Side-chain replacements in a minibinder against a Bro-N domain-containing protein

The target is a Bro-N domain-containing protein from Pseudovibrio.

Target sequence: MSALTIFDFEEHSLRTLSVDGLFWFIAKDVCTVLEIKNSRQAVTKLDNDDIRVISNDTSAGKRQFTAVNESGLYSLIFESRKPAAKKFKKWVTAEVLPALRQSGSYSMGPTPQKQQGPDAKQVLLVNEMNARANLLKEARYIYGREAAMQLWDRLGLPDIAGEGVNQVAGTAADDPDGCLTHLINFTCGKNLSVRIALAFALADDVGARRMEQLGLKLRPHAYPDGVAIAYDHDYLWEVFRLTQWHGNWKLALQKLPAACQSQNAIMIDGKQRRAVILPLSLVESYVG

Starting binder sequence: SSLLKEIRKDLGGAGKDALRKAFELLIEAFDEDDEDDVKEEVREIFAKAGSKNPDRYAELMMDYFKMLMAPRPGRQDPADVAEVREILAQPKKQ

A model of the two together, with the target as the first chain:
């Protein structure tokens, strides 16, 4: 989130942002410093004008953060009698607010000399990596995959495409156990994976919608003891993009014990898709 | 999975909704928010669902989710896993 400015106070981080010319503070960060365990409950006592919910879209859905303005910040501080609140108040008034006011409304590149701690370096690195990821995403969207790959090289990012990808014919058909293991454990840097979605879906239909977003379907109608894995789904293309199974993971997966191909297309993630069917008991053994 | 089924059995119809809410919260908030705050929110979900032990349910759910999130080194050969399970199932006292 490129609008956040992060301040460090004694092992704690305070995320701040400027919205409509006013400073806002992530309520969870404030409460952590004040040793308030339930930040969502604590902010219910504030005036509605002092609270704002910041929404951010993610690949897994919308994520919301509760923020408080300067008035709400002081209200939380004044309600606390703990020694940490006294130190925190002084730090905010002596350092944070002056730094935000000095930086103005758009200080995307603050002068680093006043925030030279390890946390300042970490924030800069994360912001730079997020900017590179967004640039690569837009390059792929506008100019296609080849342009994004060329941009990857120009940004000096590590070459991760060469290992095992340029293999002799039959590579996509090899290592069925590794293929399924990779599928189950893969994550795009978020908390959602096939492992997690399947574990919750096995407790009835909890997580079943998330399974389909990953290109899988638990207990499809024609295969009540199976798991369907689509031949073609955007997430699965990403899962296998930098692997030996790129473009044709069905070849390896169909070699697993009792695997079969769906006879008819199966509704997965809003589309009728051909799929490999694996025994549910087999897939469960990989979830652990 | 045994944990999730036990929670659902204990809470009846409310258990399914509680597990869904906990799942959606954890995939968004785990490792992003403070662990104690997330645990408290999980506790509130189970308390509203009628749990007599919402603190214990929250503790178990957080531990289970941590286990699911743990890195898995390399691939695991199913034959090796089955062999280890068979060895561990053998009687130890002769």
């Amino acid at each position: 989130m490129s609008a956040l400015t992060i301040f460090d106070f004694e092992e704690h981080s305070l995320r701040t942002l400027s919205v409509d010319g006013l400073f806002w503070f992530i309520a969870k960060d404030v409460c952590t410093v004040l040793e308030i365990k339930n930040s969502r409950q604590a902010v219910t006592k504030l005036d509605n004008d002092d609270i704002r919910v910041i929404s951010n879209d993610t690949s897994a859905g919308k994520r919301q953060f509760t923020a408080v303005n300067e008035s709400g910040l002081y209200s939380l501080i004044f309600e606390s009698r703990k020694p940490a609140a006294k130190k925190f108040k002084k730090w905010v008034t002596a350092e944070v607010l002056p730094a935000l006011r000095q930086s103005g409304s758009y200080s995307m590149g603050p002068t680093p000399q006043k925030q030279q701690g390890p946390d300042a370096k970490q924030v800069l690195l994360v912001n730079e990596m997020n900017a590179r990821a967004n640039l690569l995403k837009e390059a792929r969207y506008i100019y296609g995959r080849e342009a994004a790959m060329q941009l990857w090289d120009r940004l000096g990012l590590p070459d991760i495409a060469g290992e095992g990808v340029n293999q002799v014919a039959g590579t996509a058909a090899d290592d069925p156990d590794g293929c399924l293991t990779h599928l189950i454990n893969f994550t795009c840097g978020k908390n959602l994976s096939v492992r997690i979605a399947l574990a919750f879906a096995l407790a009835d239909d909890v997580g079943a919608r998330r399974m389909e977003q990953l290109g899988l379907k638990l207990r499809p109608h024609a295969y009540p003891d199976g798991v369907a894995i689509a031949y073609d789904h955007d997430y699965l293309w990403e899962v296998f993009r930098l692997t030996q199974w790129h473009g044709n993971w069905k070849l390896a997966l169909q070699k697993l014990p009792a695997a079969c191909q769906s006879q008819n297309a199966i509704m997965i993630d809003g589309k009728q898709r051909r799929a490999v069917i694996l025994p549910l008991s087999l897939v469960e053994s990989y979830v652990g | 999975s045994s944990l999730l089924k036990e929670i659902r059995k204990d809470l009846g119809g409310a258990g399914k909704d509680a597990l869904r809410k906990a799942f959606e919260l954890l995939i968004e908030a785990f490792d992003e928010d403070d662990e104690d705050d997330v645990k408290e929110e999980v506790r509130e979900i189970f308390a509203k669902a009628g749990s007599k032990n919402p603190d214990r349910y929250a503790e178990l759910m957080m531990d289970y989710f941590k286990m699911l999130m743990a890195p898995r080194p390399g691939r695991q050969d199913p034959a090796d896993v089955a062999e280890v399970r068979e060895i561990l199932a053998q009687p130890k006292k002769q």

All structures and changes in binding described here come from a computational model that assesses predicted interfaces, and none is measured.

The first round makes F23V/Q76E, and the binder ends up with weaker predicted binding than the starting design. Binder position 23, in helix 2, loses an aromatic ring, and loop position 76 gains a negative charge. Neither design can be placed reliably on the target, so contacts cannot explain the difference.

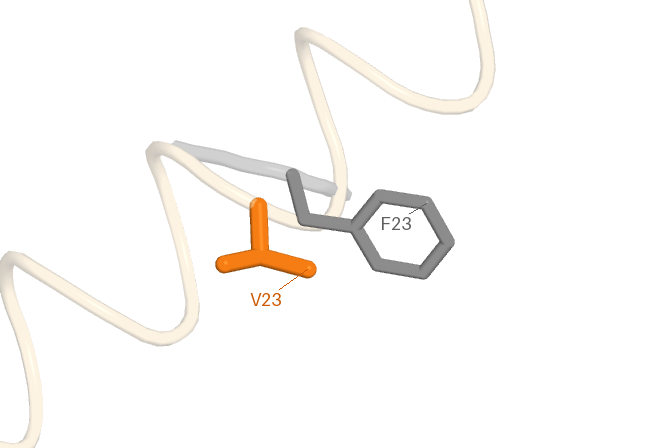
F23V, with the old side chain in gray and the new in orange; target residues, blue in close-ups, are too distant to appear here. The close-ups each come from a single predicted structure, whose polar contacts are dashed; a bond that most other predictions lack is treated as absent in the text.

The next round brings M61K/R75K, and predicted affinity worsens. A charge replaces the binder's hydrophobic Met61 in helix 4, while loop position 75 stays positive. The binding mode is again unresolved, and the starting design remains the running best.

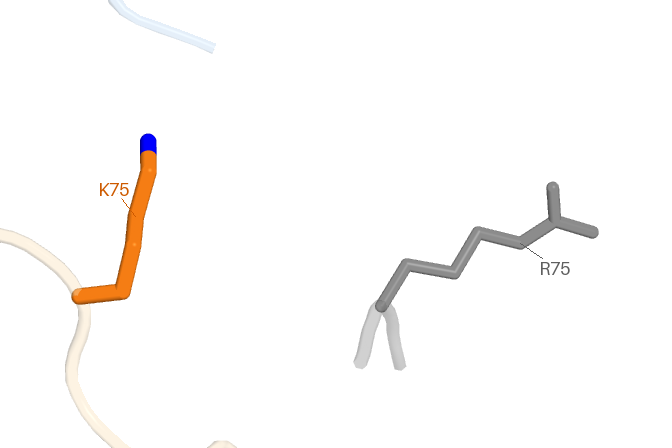
R75K, with no target residue near enough to draw.

If I27R/P78Y is made, the binder is expected to bind less well. The pair puts a charge in helix 2 and exchanges a proline in helix 5 for a bulky aromatic residue. Without a dependable model of the complex, the cause stays open.

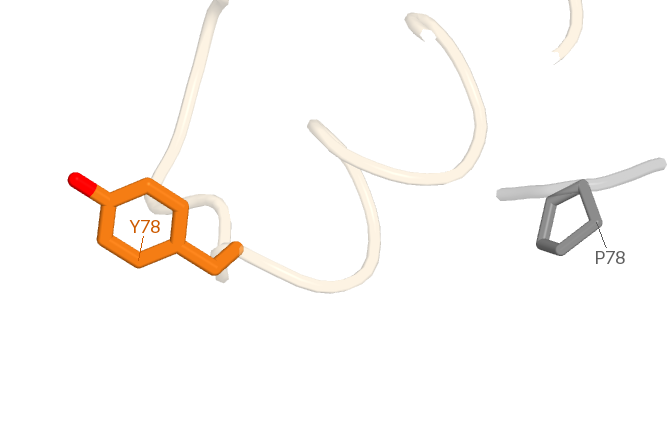
P78Y, with no target residue within drawing range.

As for I27V/D37E, predicted binding improves, and this variant becomes the running best. The binder now takes a defined position on the target. Its Val27, in helix 2, rests against target Leu192 and forms a backbone hydrogen bond to target Asn191, while its Glu37, in helix 3, has no lasting partner. The smaller hydrophobic side chain may fit better beside Leu192, although the two replacements are not tested separately.

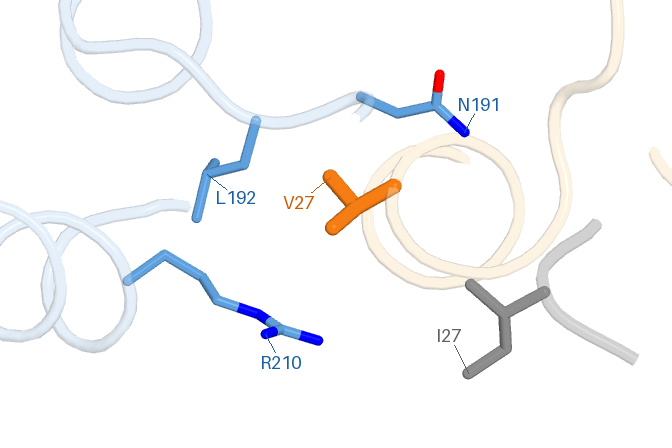
I27V beside target Asn191, Leu192 and Arg210.

With R20E/R75G/A89S, computed affinity rises, and all three replacements are carried forward. In helix 2, binder Arg20 only grazes target Val206, whereas Glu20 lies against it and hydrogen-bonds to the backbone of target Gly207. A carboxylate can accept a bond from a backbone amide, which may make it the better match. Binder Gly75 brushes target Asn185, and position 89 makes no consistent contact in either form. The binder also shifts, so that its Leu68 meets target Phe200 and its Pro73 backbone bonds to Asn185, while its Phe23 and Met69 leave target Ile196 and Asn191, respectively. No single replacement can be credited.

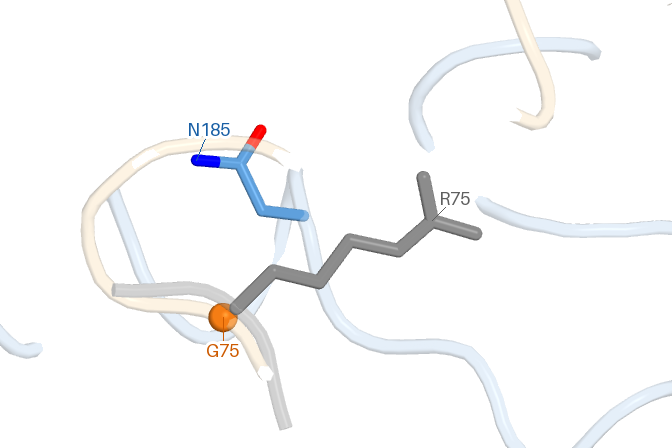
R75G beside target Asn185.

If L19Q is introduced, the binder is predicted to bind far worse. In the running best, Leu19 of helix 2 sits against target Val206, but with glutamine there the complex has no reliable arrangement. Because this replacement is made alone, it points to a need for a hydrophobic side chain at position 19, either to cover Val206 or to support the binder's own fold.

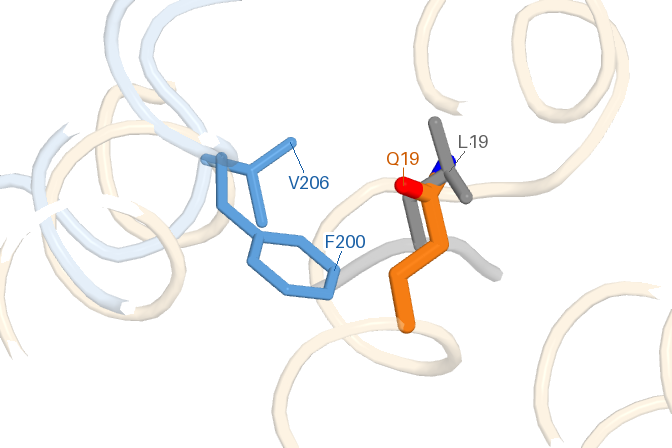
L19Q with target Phe200 and Val206.

Under S1F/E20K/E24D, the binder ends up with much weaker modelled binding. Its Lys20 still reaches target Val206 but lacks the hydrogen bond that Glu20 makes to Gly207. Binder Asp24 preserves the salt bridge from Glu24 to target Arg210, and Phe1 loses the faint contact of Ser1 with target Ala203. A shift returns binder Phe23 to target Ile196 and binder Met69 to target Asn191, without making up the loss. Charge reversal at position 20, on a helix that faces Arg210, is a plausible but unisolated cause.

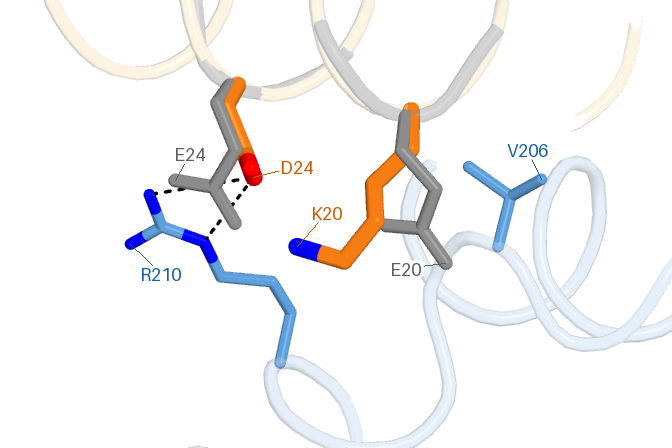
E20K and E24D with target Val206 and Arg210.

The following round pairs L4F/L19Q, and predicted affinity falls sharply. Before the change, binder Leu4 in helix 1 touches target Phe200 and Ala203, and binder Leu19 covers Val206. Afterwards the binder cannot be positioned with confidence. L19Q does this by itself, so the round says little about phenylalanine at position 4.

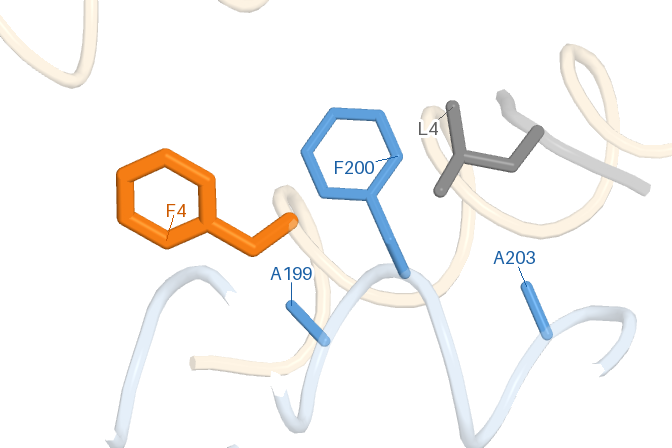
L4F with target Ala199, Phe200 and Ala203.

If G74Q is made, binding is expected to weaken. The binder's loop residue Gly74 only skims target Thr181 and His182, while Gln74 presses against His182 and Phe186 and makes a backbone hydrogen bond to His182. The binder moves as well. Its Phe23 and Met69 gain contacts with target Leu192 and Asn191, but its Phe30 loses a backbone bond to Asn191 and its Tyr64 parts from target Phe200. These losses, or the loss of glycine's backbone freedom, may outweigh the local gain.

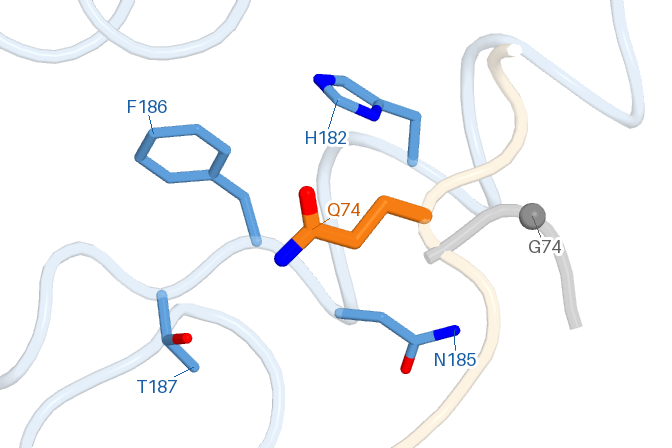
G74Q among target His182, Asn185, Phe186 and Thr187.

As for L4E/F30I/K93D, predicted binding is far poorer, and no dependable complex emerges. Binder Leu4 had lain on target Phe200 and Ala203, a nonpolar patch where burying a carboxylate would probably be costly. Of the two binder loop residues, Phe30 had bonded to target Asn191 through its backbone, and Lys93 had no regular partner. Either of those replacements could also contribute.

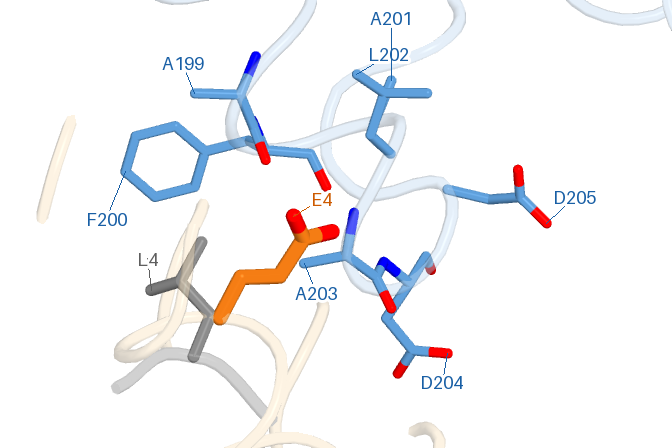
L4E beside the target stretch from Ala199 to Asp205.

Next comes E83R/R85Q, which improves computed affinity and gives a new running best. Both positions lie in binder helix 5, and neither holds a steady contact with the target before or after. The binder shifts, bringing its Met69 onto target Asn191 while giving up the bond from its Phe30 to Asn191 and the contact of its Tyr64 with target Phe200. These changes do not readily explain the gain.

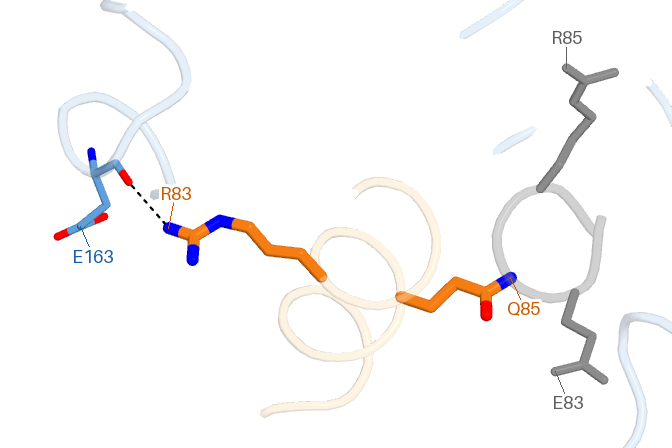
E83R and R85Q with target Glu163.

If D80N is added, the binder is predicted to bind better, and the replacement is kept. Asp80, in binder helix 5, has no stable partner, whereas Asn80 lies against target Glu138 and hydrogen-bonds to it. Exchanging a carboxylate for an amide of similar size probably removes repulsion while supplying a hydrogen-bond donor. In the adjusted complex, binder Gln76 settles against target His182 and Phe186, and binder Phe30 recovers its backbone bond to Asn191.

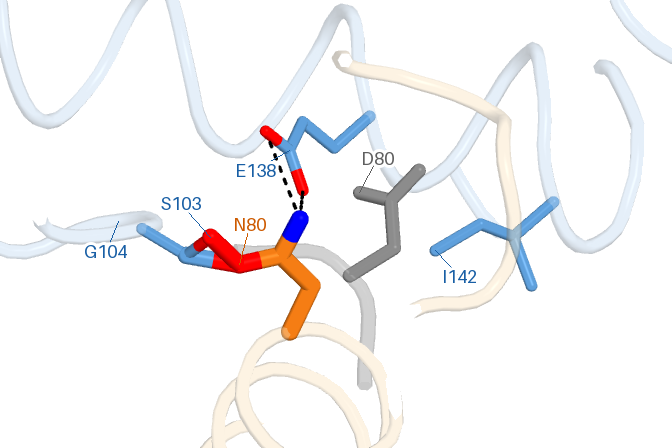
D80N with target Ser103, Gly104, Glu138 and Ile142.

With L4F/Q76A, the binder ends up weaker in predicted binding than the running best. Its Phe4 keeps the contacts of Leu4 with target Phe200 and Ala203 but trades Ala199 for Asp204. In the binder loop, Gln76 had fitted against target Ile142, His182 and Phe186, while the short Ala76 only brushes Glu138, Ile142, Phe186 and Thr187. Elsewhere, binder Lys16 and Tyr64 reach target Val206 and Phe200, and binder Lys5 and Lys92 cease to rest on target Ala203 and Asp153. Lost packing at position 76 is a reasonable explanation, though the larger ring at position 4 may share the blame.

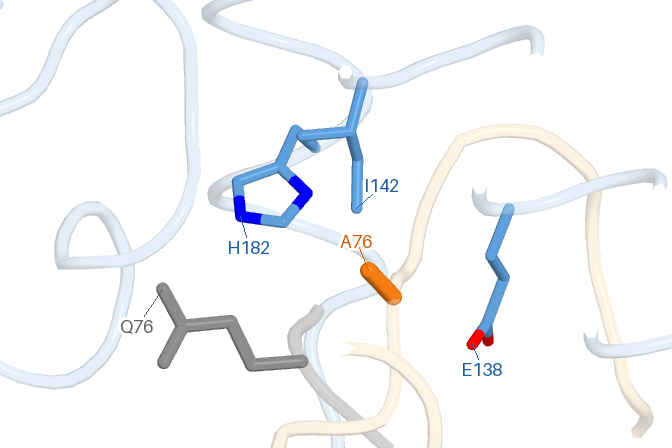
Q76A with target Glu138, Ile142 and His182.

Another round combines L4F/L19Q/D77S, and modelled affinity drops steeply. The binder's placement becomes uncertain, so the contacts of its two leucines with target Ala199, Phe200, Ala203 and Val206 can no longer be followed. Binder Asp77, in the loop, had no persistent contact to lose. The result matches that of L19Q alone.

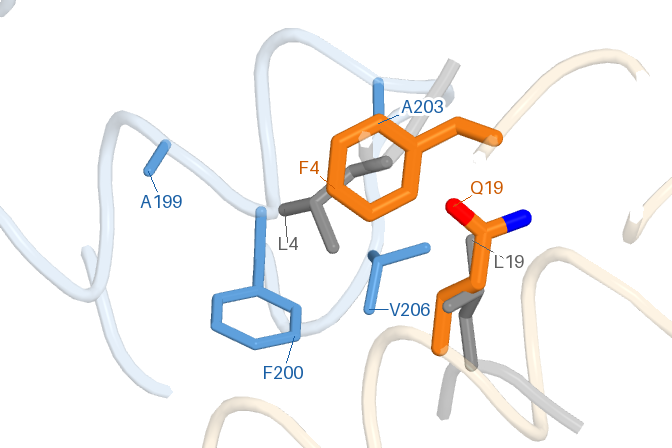
L4F and L19Q with target Ala199, Phe200, Ala203 and Val206.

If L19Q/Q76A/Q90S is made, binding is expected to be far worse, again without a well-defined complex. In the running best, Leu19 meets target Val206, Gln76 meets target Ile142, His182 and Phe186, and the loop residue Gln90 bonds through its backbone to target Arg154. L19Q is probably sufficient for the decline and obscures the other two replacements.

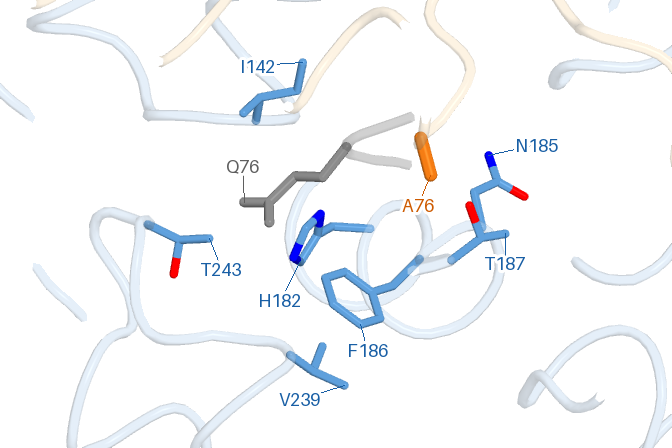
Q76A with target residues including Ile142, His182, Phe186 and Thr187.

The best design overall is the one completed by D80N, which also carries I27V/D37E, R20E/R75G/A89S and E83R/R85Q. It is predicted to bind far better than the starting design, through a confidently modelled interface.

Final binder sequence: SSLLKEIRKDLGGAGKDALEKAFELLVEAFDEDDEDEVKEEVREIFAKAGSKNPDRYAELMMDYFKMLMAPRPGGQDPANVARVQEILSQPKKQ

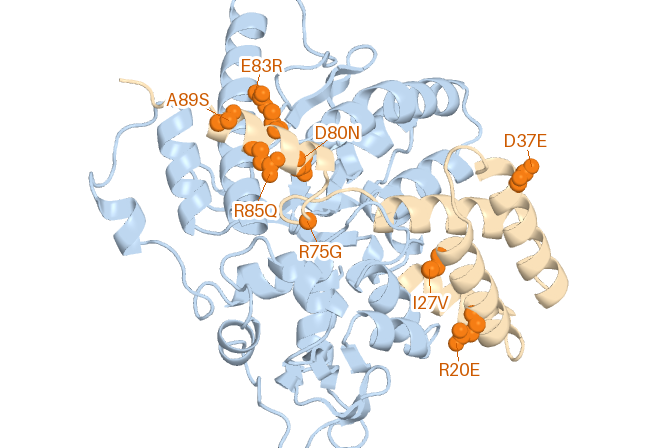
The final complex, with the target in pale blue, the binder in pale orange and side chains that differ from the start as orange spheres.

The predictions favor a binder that covers the target's nonpolar surface at Leu192, Ile196, Ala199, Phe200, Ala203 and Val206 with hydrophobic side chains. Binder Leu4, Leu19, Phe23, Val27, Met61, Phe65 and Leu68 fill this role, with the clearest evidence for Leu19. Around that surface, the favored design is acidic where its Glu20 meets the backbone of target Gly207 and its Glu24 and Glu28 pair with target Arg210. It is basic where its Lys5 and Arg8 pair with target Glu284 and Asp204.

A second contact region involves binder helix 5 and the loop before it. Here the predictions favor glycine at position 74 and a neutral hydrogen-bond donor, Asn80, opposite target Glu138. Less directly, they support binder Gly75 beside target Thr187 and binder Gln76 against target Ile142, His182 and Phe186. Binder Val81, Val84, Ile87 and Leu88 add hydrophobic contacts around target Ile142, Tyr143 and Leu151, though they are never varied. The replacements most clearly to avoid are glutamine at binder position 19 or 74 and a return to aspartate at 80. A charge or aromatic ring at 4, lysine at 20 and alanine at 76 also accompany weaker predicted binding, but each is seen only alongside other replacements.